# Tuning a nanobody against urease subunit gamma

The target was urease subunit gamma from *Haemophilus influenzae*: MHLTSREQEKLMLFLAGELAAKRKARGVKLNYPETIAYIASHLQEAARDGMSVAEVMQYGSTLLTVDDVMEGVAEMVHEVQIEATFPDGTKLVTVHNPIR

The starting binder was a 121-residue nanobody: EVQLVESGGGVVQPGGSLRLSCAASGFPLRYYEMSWVRQAPGKGPEWVSYINFDGTTKRYADSVKGRFTISRDNSKNTLYLQMNSLRPEDTALYYCAKPDFSGGDREYYLSSQGTLVTVSS

This is the structural model for those sequences.
């Protein structure tokens, strides 16, 4: 295995996010860990595609509504944060109260 | 450079149909919720429809509900508005709108042109 621990974490996040996306697509309401993984993985992909911090934050706020998650989860998810590399450095991107 | 180019407008009779297109360039459409806005002659702008980033959530103004369908093809960077059962009151200049957060507040980018829809007998 040639992946660092950090690379392994990002791969596991991607896989968890994809599983959550497949569950959402077939009508399953997401639980707390699935919701975090779904949002965080989408933010990582947007950052990797070259979106700015502001654009990634805006995108993250459009991903899920209260109808997409199990009862109580929207109130439990106060924020989702990722670390991503941008042209001007590595930064934390935080989306507060992301579920609409 | 961000650009939105609307097309598909024209003159149709009441009851007719038109399909509007909004070709986006300079940004990847798939990351943005999008809207259609229209402005009738001598009136202020009116929100028509909304679609989220992947098309799973759509909303419509009451005046067009059941007659208009918003859609998107992210692989073509294009937004659509299918307009059926058109009425004279649908006559307007139609614009697609992209959110813009560069100023810190939620704002919208519109092209200067739009596409004109005229419904008359």
């Amino acid at each position: 295995m040639h992946l660092t621990s950090r690379e392994q974490e990002k791969l596991m996040l991607f896989l968890a996010g994809e599983l959550a996306a497949k569950r959402k697509a077939r009508g399953v309401k997401l639980n707390y860990p699935e919701t975090i993984a779904y949002i965080a993985s989408h933010l990582q992909e947007a950052a990797r595609d070259g979106m700015s911090v502001a654009e990634v934050m805006q995108y993250g706020s459009t991903l899920l509504t209260v109808d997409d998650v199990m009862e109580g989860v929207a109130e439990m998810v106060h924020e989702v944060q990722i670390e991503a590399t941008f042209p001007d450095g590595t930064k934390l991107v935080t989306v507060h109260n992301p579920i609409r | 450079e961000v650009q939105l180019v609307e097309s598909g407008g024209g003159v149709v009779q009441p009851g007719g149909s038109l399909r509007l297109s909004c070709a986006a360039s300079g940004f990847p459409l798939r990351y943005y919720e999008m809207s259609w806005v229209r402005q009738a002659p001598g009136k202020g702008p009116e929100w028509v429809s909304y679609i989220n980033f992947d098309g799973t959530t759509k909303r419509y103004a009451d005046s067009v509900k059941g007659r208009f369908t918003i859609s998107r093809d992210n692989s073509k960077n294009t937004l659509y508005l299918q307009m059926n059962s058109l009425r004279p009151e649908d006559t307007a200049l139609y614009y697609c709108a992209k959110p813009d957060f560069s100023g810190g507040d939620r704002e919208y980018y519109l092209s200067s042109q739009g596409t004109l829809v005229t419904v008359s007998s």

Residues are numbered sequentially along each chain, without an antibody numbering scheme. Every structure and binding outcome described here was predicted by computation, and none was measured.

The site was largely helical. The target's Ala46, Met51, Tyr59 and Leu63 offered nonpolar surface, accompanied by acidic Asp49 and Glu55 and basic Lys24 and Arg100. At the start, the binder's Tyr31, Tyr32, Phe53 and Phe101 lay against the site, while its Arg30 and Glu33 formed salt bridges with the target's Asp49 and Arg100, respectively. Each variant was built on the best design so far, called the template, and compared with it.

## The edges near the target's Lys24 and Asp49

The binder bearing threonine 56 to tryptophan was predicted to perform like the template. Threonine had only grazed the target's Lys24, whereas the indole rested against Lys24 and Ala25 and hydrogen-bonded to Asp68. The extra contact brought no clear advantage, and the swap was set aside.

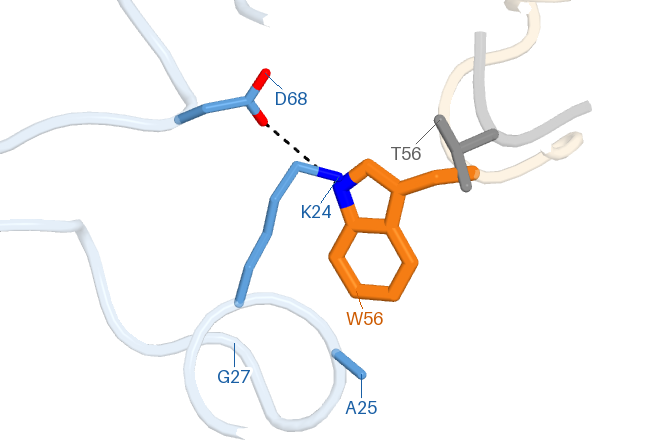
Threonine 56 to tryptophan, with the old side chain gray, the new one orange, and the target's Lys24, Ala25 and Asp68 blue. These views use one predicted model apiece and draw its polar contacts as dashes; the description keeps to bonds found in a majority of the models.

With proline 28 to leucine and glutamate 107 to threonine made together, binding was predicted to be slightly better. Position 28 traded a faint contact with the target's Met51 for one with Asp49, and position 107 had no lasting contact before or after. These contacts did not explain the gain, and neither swap could be credited alone. Both entered the template.

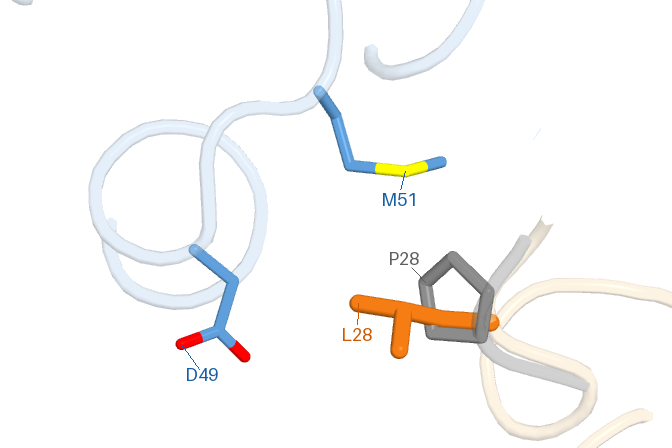
Proline 28 to leucine, beside the target's Asp49 and Met51.

As modelled, leucine 28 to asparagine was a non-event for binding. Leucine had merely brushed the target's Asp49, so there was probably little to lose in this template. Leu28 stayed.

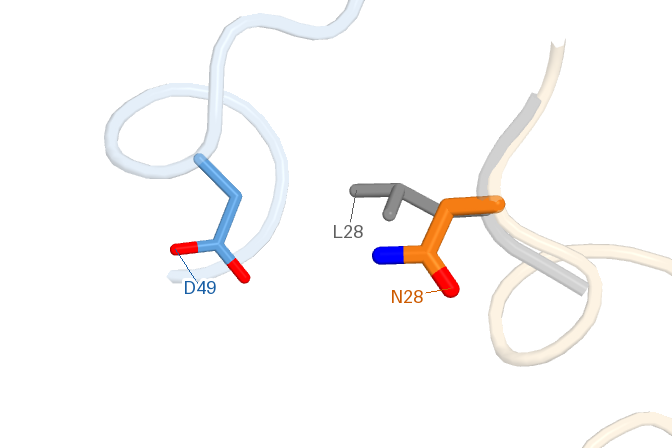
Leucine 28 to asparagine, near the target's Asp49.

Threonine 57 to arginine appeared to impair predicted binding severely. Threonine had made no stable contact, and the variant could not be placed on the target with confidence, which left the cause unclear. The template kept Thr57.

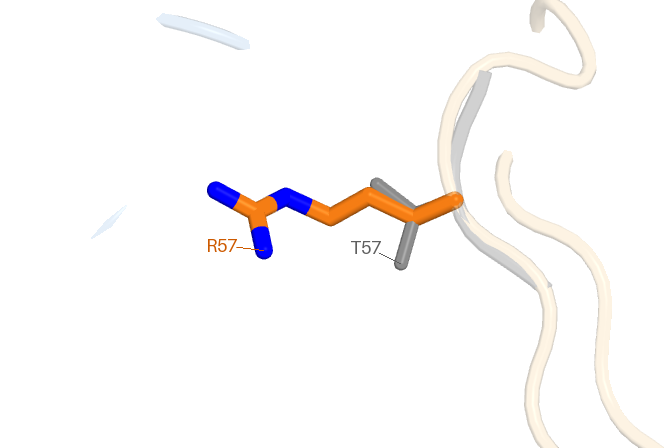
Threonine 57 to arginine, with the old binder laid onto the new pose and no target residue close enough to draw.

## In and around the patch at the target's Met51 and Tyr59

When tyrosine 31 to isoleucine was introduced, computed binding weakened greatly. The tyrosine had lain against the target's Ala46, Asp49, Met51 and Tyr59 and hydrogen-bonded to Asp49. With isoleucine, no reliable pose emerged. A shorter, branched side chain presumably could replace neither the broad ring nor its hydroxyl, and Tyr31 was retained.

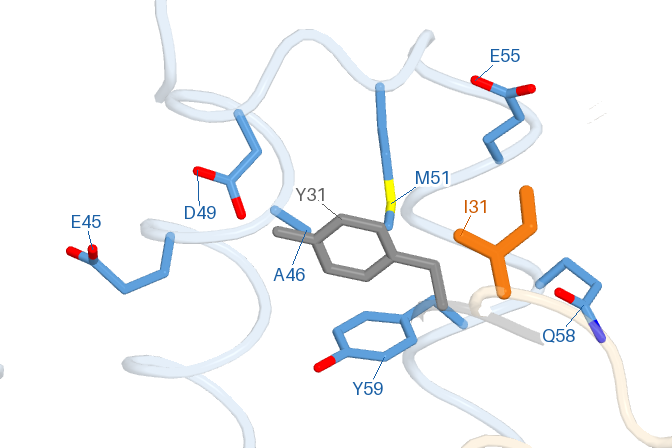
Tyrosine 31 to isoleucine, among the target's Ala46, Asp49, Met51 and Tyr59.

Glycine 103 to lysine was predicted to strengthen the complex greatly, and it joined the template. Neither residue held a steady contact with the target. However, the binder's Phe101 gained packing against the target's Met51, Glu55 and Tyr59, while the binder's Tyr32 lost its hydrogen bond to that glutamate. Replacing a flexible glycine may have favored a loop shape that seated Phe101 better.

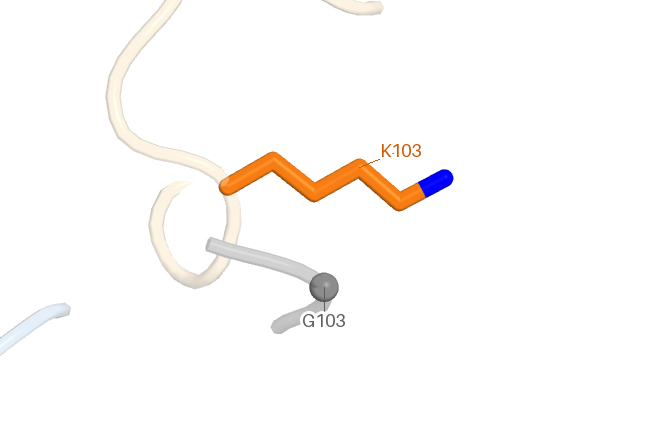
Glycine 103 to lysine, with the old binder laid onto the new pose and no target residue within drawing range.

The binder bearing phenylalanine 53 to tyrosine underperformed the template in the predictions. Both rings touched the target's His42, Tyr59 and Leu63, and tyrosine added a hydrogen bond to Tyr38. That bond may not have repaid the cost of stripping water from the hydroxyl. Phe53 stayed.

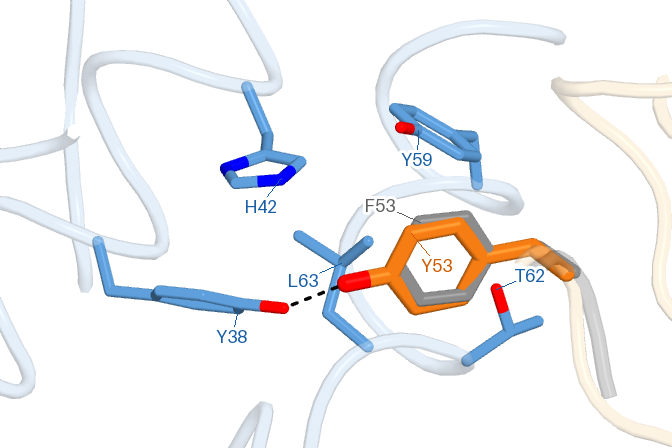
Phenylalanine 53 to tyrosine, with the target's Tyr38, His42, Tyr59 and Leu63.

## Beside the target's charged Asp49, Glu55 and Lys24

With leucine 28 to lysine, binding was expected to be comparable. Leucine by now packed against the target's Asp49, and lysine formed a salt bridge with it instead. One modest interaction seemingly replaced another, and the template was unchanged.

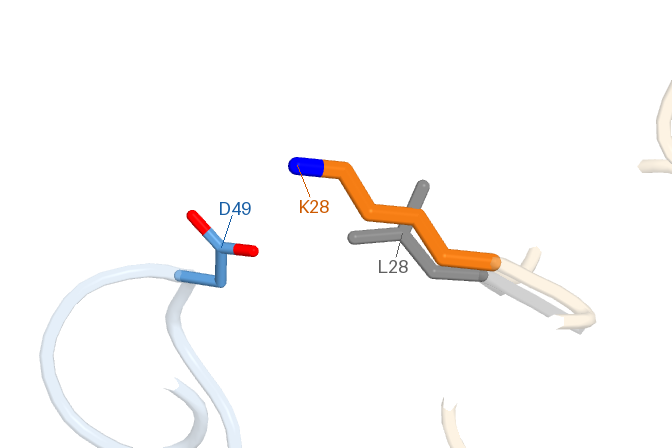
Leucine 28 to lysine, next to the target's Asp49.

As modelled, tyrosine 32 to phenylalanine was a large loss for binding. Tyrosine had only skimmed the target's Met51 and Glu55. Phenylalanine settled onto Met51, but the binder's Phe101, Phe53 and Glu33 lost their packing against the target's Met51, His42 and Thr62, respectively. Removing the hydroxyl apparently disturbed the wider interface, so Tyr32 remained.

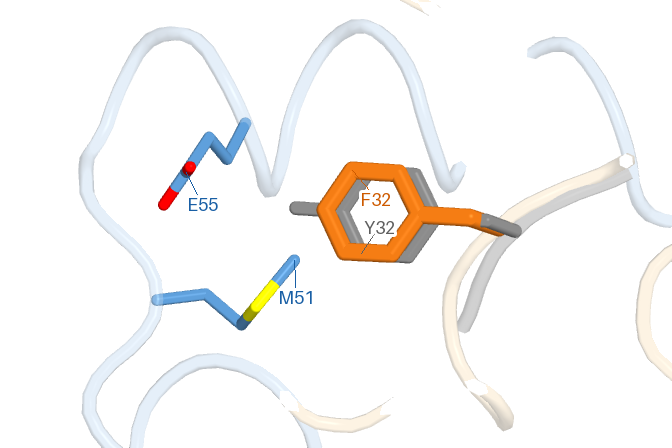
Tyrosine 32 to phenylalanine, beside the target's Met51 and Glu55.

Threonine 56 to aspartate appeared to have little effect on predicted binding. A glancing contact with the target's Lys24 became a salt bridge, and additions elsewhere included a hydrogen bond from the binder's Asp54 to the target's Tyr38. Water competes for charged groups, which may have offset any benefit. The swap was not kept.

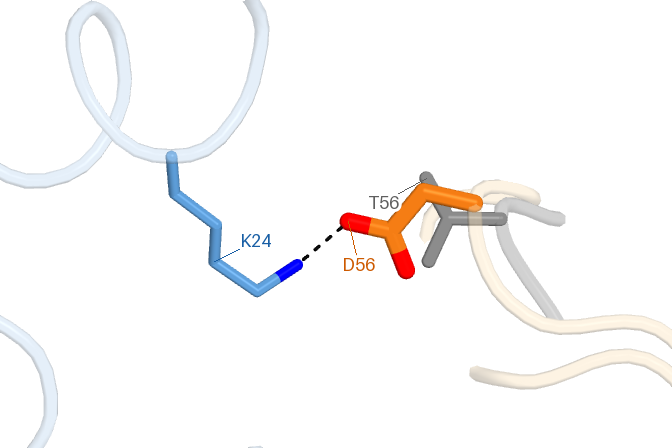
Threonine 56 to aspartate, near the target's Lys24.

## The binder's ring at position 101

When phenylalanine 101 to tyrosine was introduced, computed binding stayed about the same. Either ring covered the target's Met51, Glu55, Gln58, Tyr59 and Thr62, suggesting that the hydroxyl was tolerated but added little. The template kept phenylalanine.

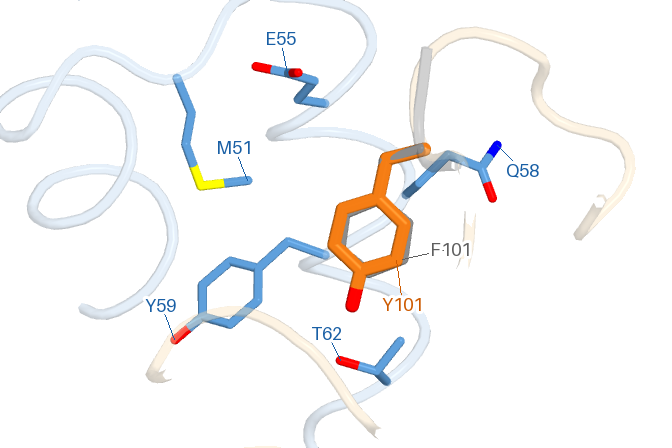
Phenylalanine 101 to tyrosine, against the target's Met51, Glu55, Gln58, Tyr59 and Thr62.

Phenylalanine 101 to glutamine was predicted to weaken the complex and was dropped. Glutamine touched and hydrogen-bonded to the target's Glu55 but gave up the ring's other contacts. New hydrogen bonds also formed from the binder's Tyr32 and Asp100, yet polar links seemed a poor substitute for broad aromatic packing.

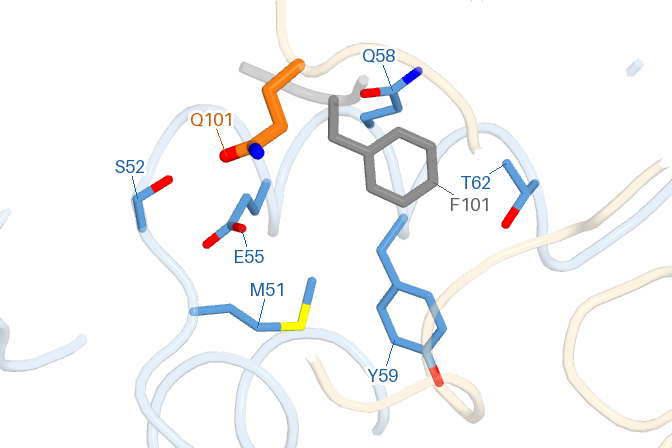
Phenylalanine 101 to glutamine, with the target's Met51, Glu55, Gln58, Tyr59 and Thr62.

## The binder's first and second binding loops

The binder bearing leucine 29 to phenylalanine outperformed the template in the predictions and replaced it. Neither side chain steadily touched the target, but the binder's Tyr32 gained packing against the target's Met51. The larger residue may have supported the first loop from within.

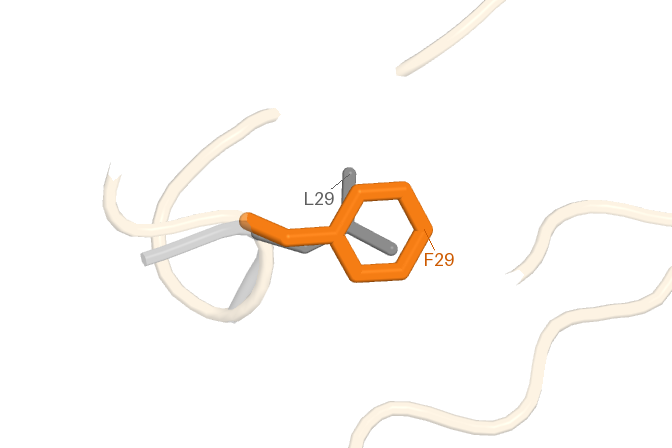
Leucine 29 to phenylalanine, with no target residue near enough to show.

With threonine 56 to serine and threonine 57 to arginine made together, binding was expected to be comparable. Serine preserved the hydrogen bond that Thr56 by now made to the target's Lys24. Arginine hydrogen-bonded to the backbone of the target's Thr62, lay against Thr65 and paired with Asp68. Meanwhile, the binder's Glu33 lost its salt bridge to the target's Arg100, perhaps cancelling those gains.

Arg57 had fared far worse alone, but the template had since changed, so the difference could not be assigned to serine. Neither swap was carried forward.

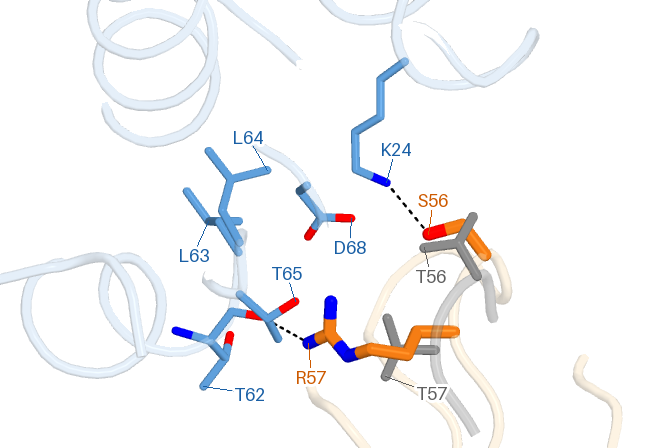
Threonine 56 to serine and threonine 57 to arginine, near the target's Lys24, Thr62, Thr65 and Asp68.

## The binder's loops around the target's Met51

Modelled again with the binder's Phe29 in place, phenylalanine 101 to tyrosine made no appreciable difference to binding. The ring met the same target residues with or without its hydroxyl, and Phe101 stayed.

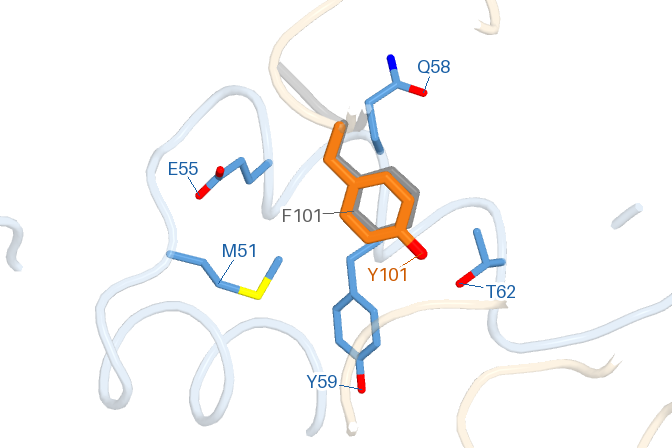
Phenylalanine 101 to tyrosine, among the target's Met51, Glu55, Gln58, Tyr59 and Thr62.

Lysine 103 to glycine appeared to impair predicted binding sharply. Lysine itself had only grazed the target's Gln58. Without it, however, the binder's Phe101 came away from the target's Met51 and Tyr59, and the binder's Thr56 lost its hydrogen bond to the target's Lys24. This largely mirrored the forward swap and supported an indirect role for Lys103, which was retained.

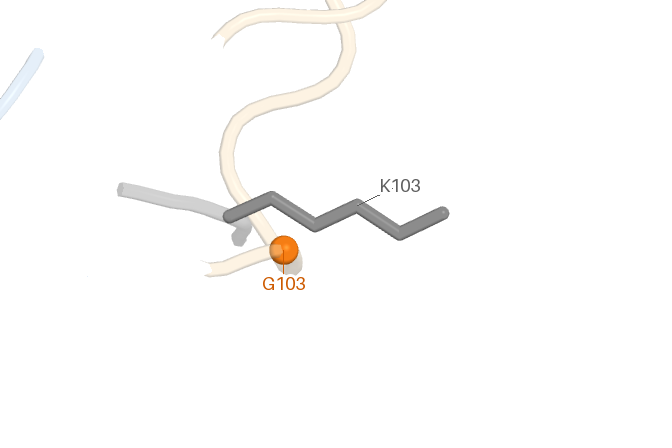
Lysine 103 to glycine, with no target residue close enough to appear.

When leucine 28 to asparagine was introduced into this template, computed binding weakened greatly, and the swap was discarded. Leucine had rested on the target's Asp49, whereas asparagine lay against Met51. The binder's Phe101 lost packing with the target's Met51 and Glu55, and the binder's Tyr31 lost a hydrogen bond to the backbone of the target's Glu45. The same swap had been neutral earlier, suggesting that its cost depended on how the surrounding loops were seated.

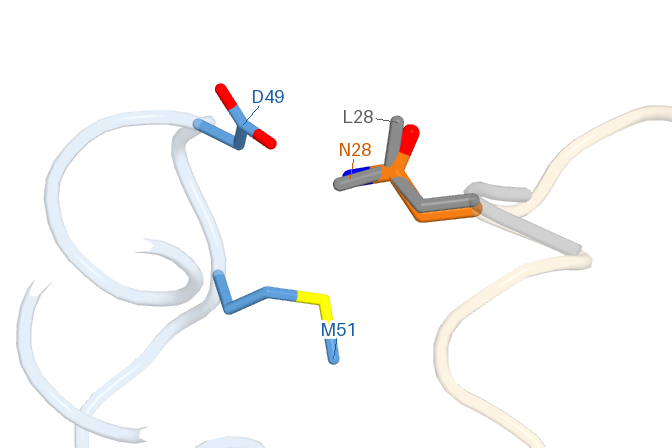
Leucine 28 to asparagine, beside the target's Asp49 and Met51.

## The whole interface

The best design overall combined proline 28 to leucine, leucine 29 to phenylalanine, glycine 103 to lysine and glutamate 107 to threonine. It was predicted to bind far better than the start, and its interface was modelled with confidence.

Its sequence was: EVQLVESGGGVVQPGGSLRLSCAASGFLFRYYEMSWVRQAPGKGPEWVSYINFDGTTKRYADSVKGRFTISRDNSKNTLYLQMNSLRPEDTALYYCAKPDFSKGDRTYYLSSQGTLVTVSS

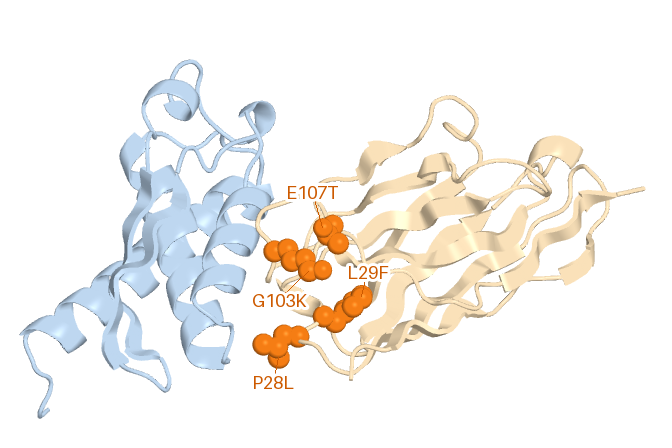
The final complex, with the target pale blue, the binder pale orange, and side chains that differ from the start as orange spheres.

The predictions favored aromatic binder residues over the target's Met51 and Tyr59 patch: tyrosine at 31 and 32, phenylalanine at 53, and either ring at 101. Around them, the binder's Arg30 paired with the target's Asp49, and its Glu33 and Tyr50 engaged the target's Arg100, although these binder positions were never varied. Position 56, beside the target's Lys24, accepted several kinds of side chain without clear benefit.

The predictions also favored Phe29 and Lys103 in the binder, which probably helped position the contacting rings, and leucine at 28, where lysine was tolerated when tried. They disfavored losing the ring at 31 or 101, removing the hydroxyl at 32, adding one at 53, and glycine at 103. Asparagine at 28 and arginine at 57 were each tolerated in one setting and very costly in another. Overall, well-seated rings appeared to matter more for predicted binding than additional hydrogen bonds or salt bridges.